Mutating a minibinder against a Bacteroidota helix-turn-helix transcriptional regulator

The target is a helix-turn-helix transcriptional regulator from Bacteroidota, or possibly one domain of it.

Target sequence: MSERTPIEQYVINRVREKRKQKGWTQAEFASEAGYSYGFIGNVETANGDKKYNLNNLYRFAKVFGCSIREFFPEELSEIDQLMANK

Starting binder: MMTNKENVKSMKRWLESSKLSKEQLEELLDIFEEKLEKARKDPNVSEEVIEFLEAIVKKLEKMIEELEEEE

A model of the two together, with the target as the first chain:
């Protein structure tokens, strides 16, 4: 019964953006990150209830060659919008 | 409608459930301390954002301290 919070959804969207910037399909990304092919697809499913934990995000940061900070809102205005939840 | 308390609770749950190393917690602490510092200097930032960041920094500090005490 878990709906994604706005922050959880933001993180999922950021990971998806990074995947697309690399030019990877969901299956290719799952393979590179060491997860099953269905895992990425299940999390990226709109209106789904799956989400990443922080260990997943650290693994993704290594795969993308970036800091985990890139998955969180960078600008304070983005955090403000997420908190307002309007 | 997500409240500030619900956002804080979700983030704390993430931290607790992920079993991060001390080094990983310290990296997250640096990230969120930087955001908190910027937020406190910006008059346009809402108190809700400041409260959120303060809660996360405090939780990270507590988790790191607990790991140090277990040594």
């Amino acid at each position: 019964m878990s709906e994604r919070t706005p922050i959880e959804q933001y993180v999922i969207n950021r990971v998806r953006e990074k995947r697309k910037q690399k030019g990877w399909t969901q299956a290719e990304f799952a393979s590179e990150a060491g997860y099953s092919y269905g895992f990425i697809g299940n999390v990226e499913t709109a209106n789904g209830d799956k989400k990443y934990n922080l260990n997943n995000l650290y693994r993704f940061a290594k795969v993308f060659g970036c800091s985990i900070r890139e998955f969180f809102p960078e600008e304070l205005s983005e955090i403000d919008q997420l908190m307002a939840n309007k | 409608m997500m409240t500030n308390k619900e956002n804080v609770k979700s983030m704390k749950r993430w931290l607790e459930s992920s079993k991060l190393s001390k080094e990983q917690l310290e990296e997250l602490l640096d990230i969120f301390e930087e955001k908190l510092e910027k937020a406190r200097k910006d008059p346009n930032v809402s108190e809700e954002v400041i409260e959120f960041l303060e809660a996360i920094v405090k939780k990270l500090e507590k988790m790191i301290e607990e790991l140090e005490e277990e040594e």

Nothing here has been measured: all structures and outcomes are computed predictions.

1. For the binder carrying N7A+S10Y, association is predicted to be disfavored relative to the starting design, which remains the parent. In helix 1, S10 hydrogen-bonds to target E8, whereas tyrosine rests against target T5, and A7 gives up the faint contacts of N7. Losing the hydrogen bond may matter, but neither mutation is tested alone.

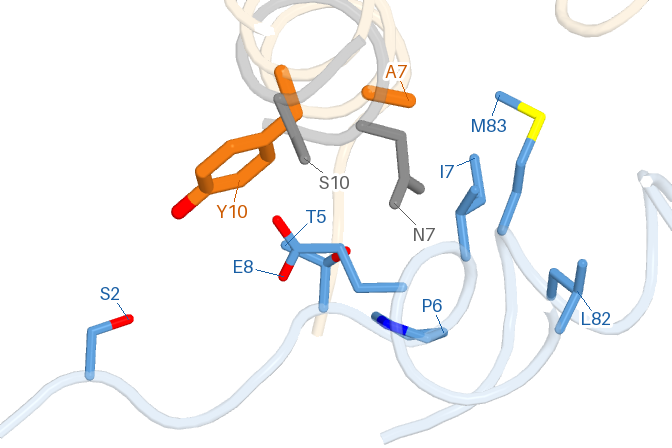
N7A+S10Y near target T5, P6, E8 and M83, with old side chains gray, new ones orange and target residues blue. Here and below, any dashes link polar atoms that lie close in one sampled model; the text follows the consensus of the predictions, so the two can differ.

2. There is reason to expect that N7D+A39F makes binding weaker, so the parent stays. D7 only grazes target M83, while F39 in helix 2 keeps alanine's contact with target L76 and adds E75. The bond from binder S10 to target E8 disappears, which may outweigh the extra packing.

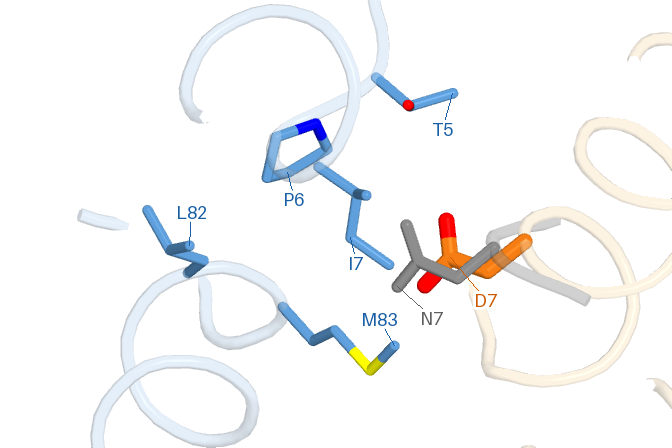
N7D beside target T5, P6, L82 and M83.

3. For the A39L mutant, predicted binding strength shrinks, and alanine is kept. Leucine has no stable contact with target L76, and binder V45 loses that residue too, although binder L53 picks it up. The likely reading is that a small side chain lets this end of helix 2 sit close.

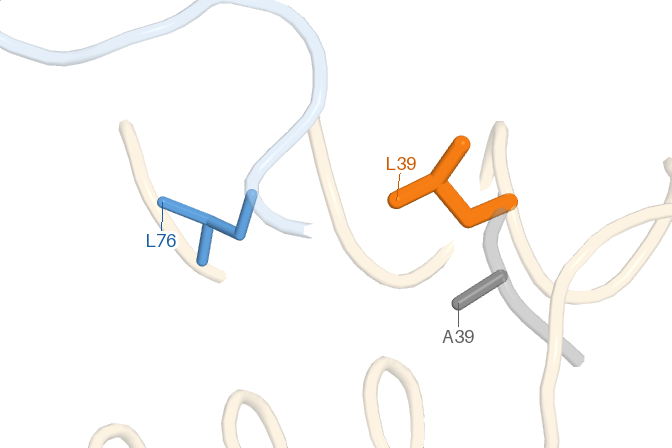
A39L with target L76.

4. With S18D+L28I, modelled association is on par with the parent, and the pair is not adopted. D18 in helix 1 keeps the hydrogen bond to the backbone of target L54, loses the one to N55 and gains packing against N53. I28 in helix 2 meets target Y58 just as leucine does, so both replacements seem to cover much of the original job.

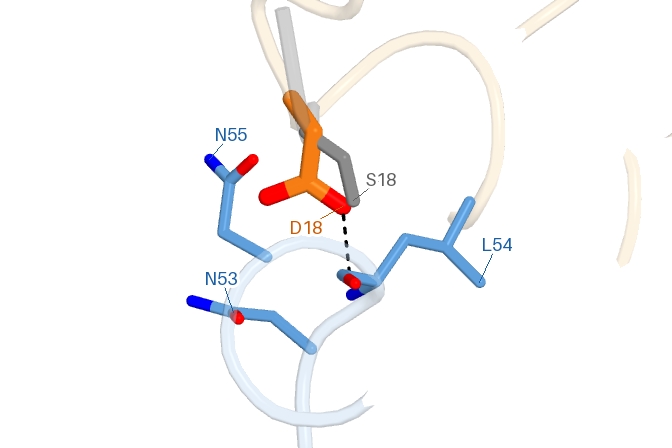
S18D alongside target N53, L54 and N55.

5. Expect S18N+L53I to weaken binding; the parent is unchanged. N18 hydrogen-bonds to the target backbone at L54 and N55, and I53 in helix 3 settles against target L76. These local contacts don't explain the result, though binder M2 also loses target T5, and binder S10 its bond to target E8.

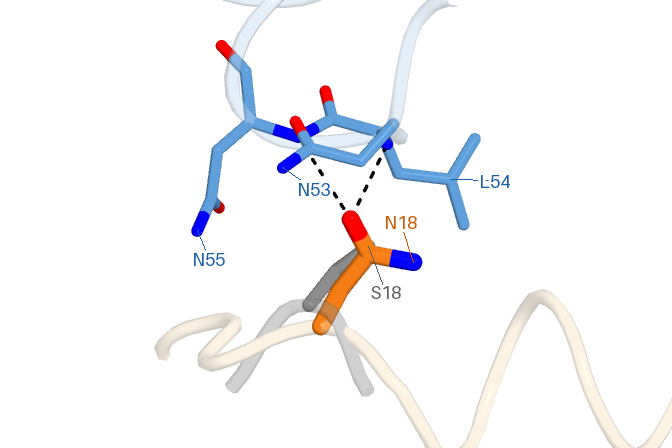
S18N alongside target N53, L54 and N55.

6. For M2F+M11F, computed binding strength grows, and this mutant becomes the parent. In the binder's N-terminal loop, F2 covers target E3, R4, T5 and P6, where methionine reaches only T5 and P6. In helix 1, F11 turns a glancing contact with target F72 into proper packing. Broad, rigid rings plausibly suit both surfaces better than flexible methionines.

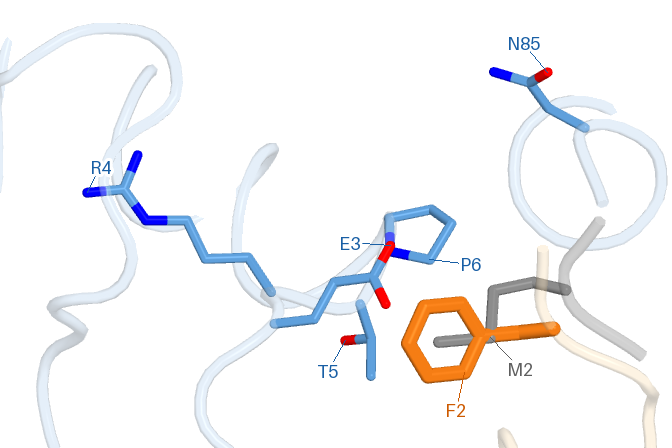
M2F with target E3, R4, T5 and P6.

7. For the binder carrying V49T, predicted association is favored over the parent, and the mutation is carried forward. Threonine has nearly valine's shape, so this helix 3 position still lies against target I79, but its hydroxyl now hydrogen-bonds to target D80. Giving that carboxylate a polar partner without adding bulk probably accounts for the gain.

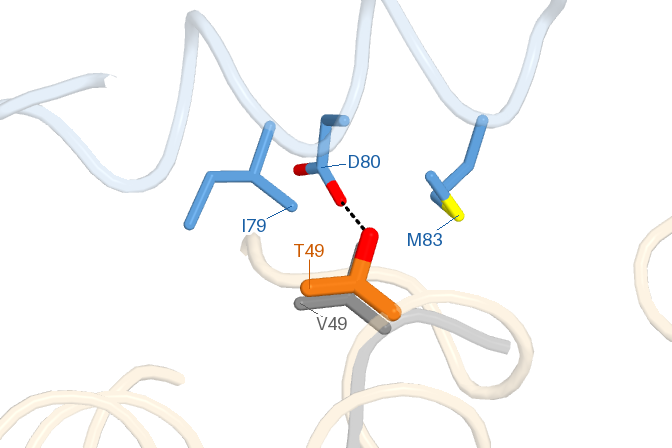
V49T near target I79, D80 and M83.

8. W14M is expected to make binding neither stronger nor weaker, and tryptophan stays. From helix 1, W14 contacts target E8, V11, L54, L57 and F72 and hydrogen-bonds to the Y52 backbone, while methionine reaches just N53 and L54. The tie is surprising, though new contacts from binder S10 to target T5 and E8 may compensate.

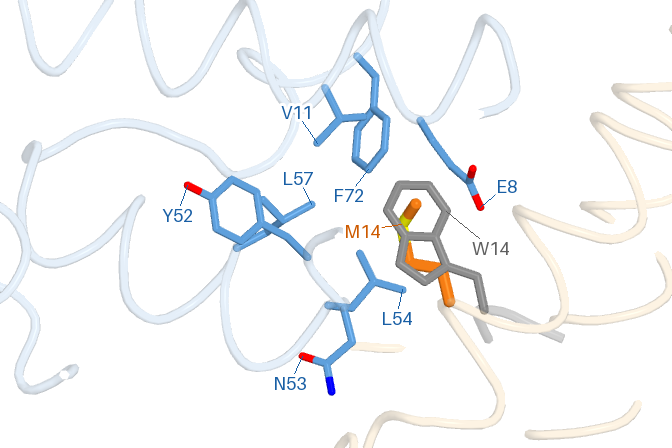
W14M among target E8, V11, Y52, L54 and F72.

9. For W14Y+I31G, predicted binding strength shrinks sharply, and both are dropped. Y14 touches target N53, L54 and F72 but lacks the Y52 bond, and G31 all but loses isoleucine's contact with target R69. Since methionine is tolerated at 14, it is tempting to blame glycine, which can also destabilize helix 2, but this pair cannot settle that.

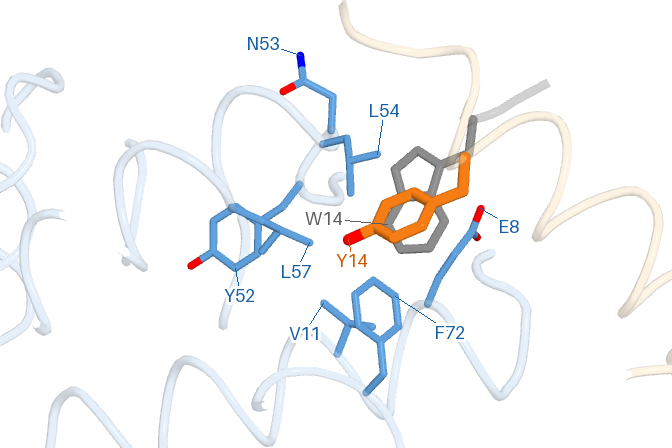
W14Y among target V11, Y52, N53, L54 and F72.

10. With F2L, computed association is disfavored relative to the parent, so F2 stays. Leucine holds target T5 and P6 but lets go of E3 and R4, much like the original methionine. This isolates position 2 and suggests that the ring's reach matters beyond simple hydrophobicity.

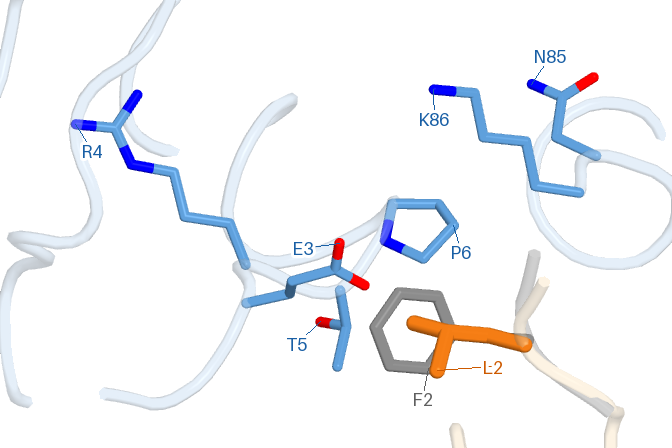
F2L with target E3, R4, T5 and P6.

11. There is reason to expect weaker binding from A39Q+S46G, which is not kept. Q39 leaves target L76 for E75 and the E74 backbone, while G46, in the loop before helix 3, forfeits serine's hydrogen bonds to target D80. Either could hurt, and binder V45 loses target L76, as it does with A39L.

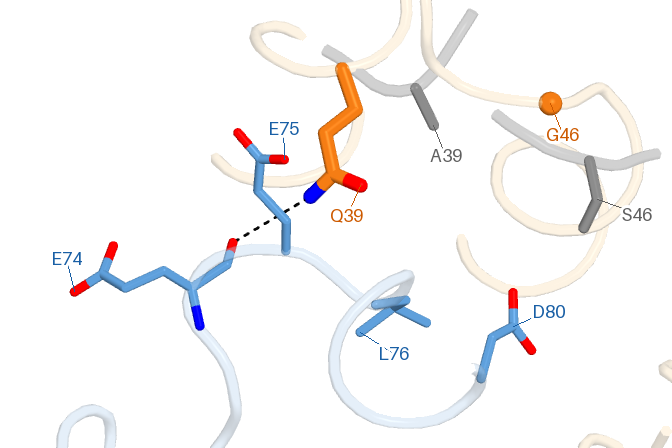
A39Q+S46G near target E74, E75, L76 and D80.

12. For L20N+Q24M, modelled binding strength falls steeply, and the parent stands. Loop residue L20 spans target L54 and Y58, whereas asparagine keeps only L54. M24 in helix 2 spreads over target L54, N55 and Y58, but its backbone no longer bonds to Y58. Binder W14 also loses target E8 and V11, so disturbing this hydrophobic patch may shift helix 1.

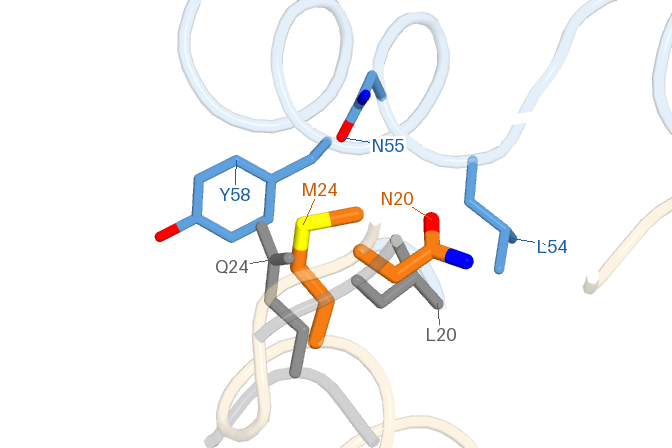
L20N+Q24M beside target L54, N55 and Y58.

13. For the binder carrying N7Q, predicted association matches the parent's, and N7 is retained. The longer glutamine keeps target M83, adds P6 and hydrogen-bonds to the L82 backbone. Those additions bring no evident benefit, perhaps because ordering and desolvating a flexible amide has its own cost.

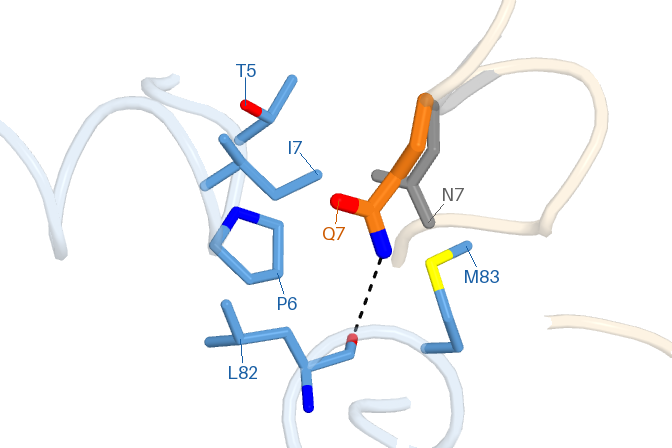
N7Q beside target P6, L82 and M83.

14. L15E+S46Q is expected to make binding weaker and is set aside. In helix 1, E15 largely withdraws from target L54, a nonpolar neighbor better suited to leucine. Q46 keeps its backbone bond to target D80, but mere packing replaces the side-chain bond. A new salt bridge from binder R13 to target E8 apparently cannot make up the difference.

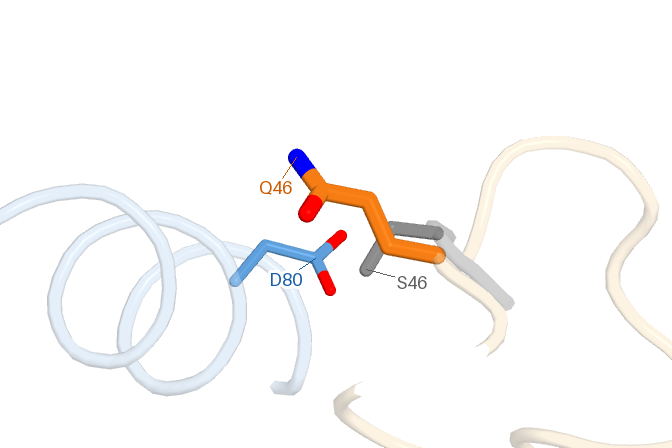
S46Q with target D80.

15. For L28V+E34L, predicted binding strength declines, and neither helix 2 mutation is kept. In this parent L28 reaches target Y58, I68 and F72, while the shorter valine reaches only Y58. Uncharged L34 cannot form glutamate's salt bridge to target R69. Either loss, or both, could be responsible.

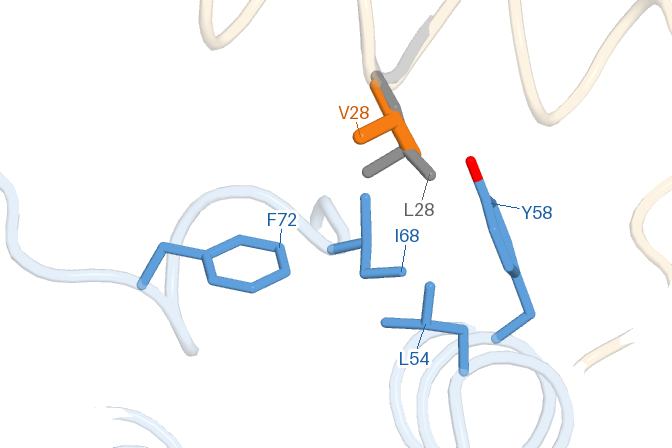
L28V among target L54, Y58, I68 and F72.

16. With M1S+K38R, modelled association is favored, making this the new parent. K38 in helix 2 merely brushes target L76, whereas arginine lies against it, forms a salt bridge with target E74 and hydrogen-bonds to the E74 backbone. S1 trades target N85 for K86. Arginine's longer reach and multiple donors look like the main cause, although it is not tested alone.

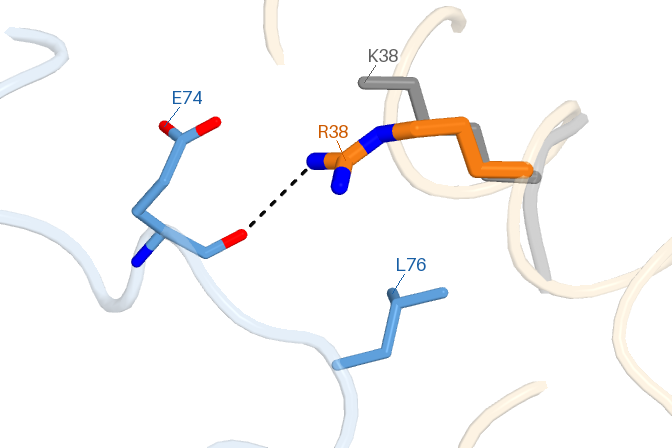
K38R with target E74 and L76.

17. There is reason to expect that S46T leaves binding about where it is, so serine stays. Threonine preserves both backbone and side-chain hydrogen bonds to target D80 and adds some packing. The shared hydroxyl seems to be what counts.

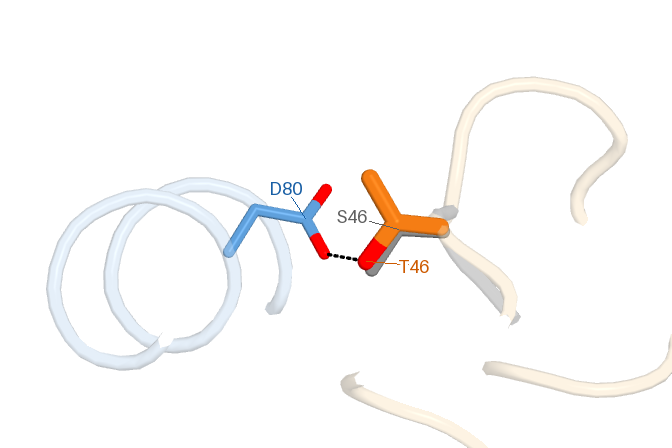
S46T with target D80.

The best design overall is M1S+M2F+M11F+K38R+V49T, which is predicted to bind far better than the start and has a confidently modelled interface.

Final binder: SFTNKENVKSFKRWLESSKLSKEQLEELLDIFEEKLERARKDPNVSEETIEFLEAIVKKLEKMIEELEEEE

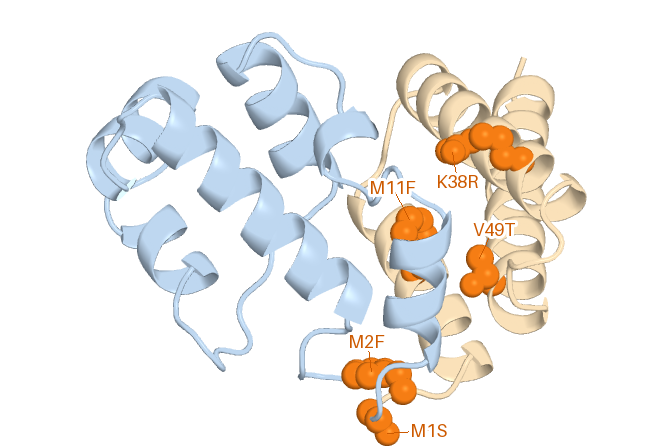
The final complex, with the target pale blue, the binder pale orange and side chains that differ from the start as orange spheres.

So what does this target want? The predictions favor hydrophobic coverage of target L54, Y58 and F72, supplied by binder F11, W14, L15, L20 and L28, with I31 against target R69. Position 14 also accepts methionine. At binder position 2, phenylalanine is preferred over leucine for lying along target E3 to P6.

Around the target's acidic residues, the predictions favor well-placed hydrogen-bond donors: arginine at binder 38 for E74, and serine or threonine at 46 plus threonine at 49 for D80. Binder 39 does best as alanine against target L76, and the bond from S10 to target E8 looks worth preserving.

They disfavor bulk at binder 39 and, on the less certain evidence of paired mutations, polar residues at 15 or 20, shorter side chains at 28 or 31, and removal of the hydroxyl at 46. Extra contacts alone, as with N7Q, are no guarantee of stronger predicted binding.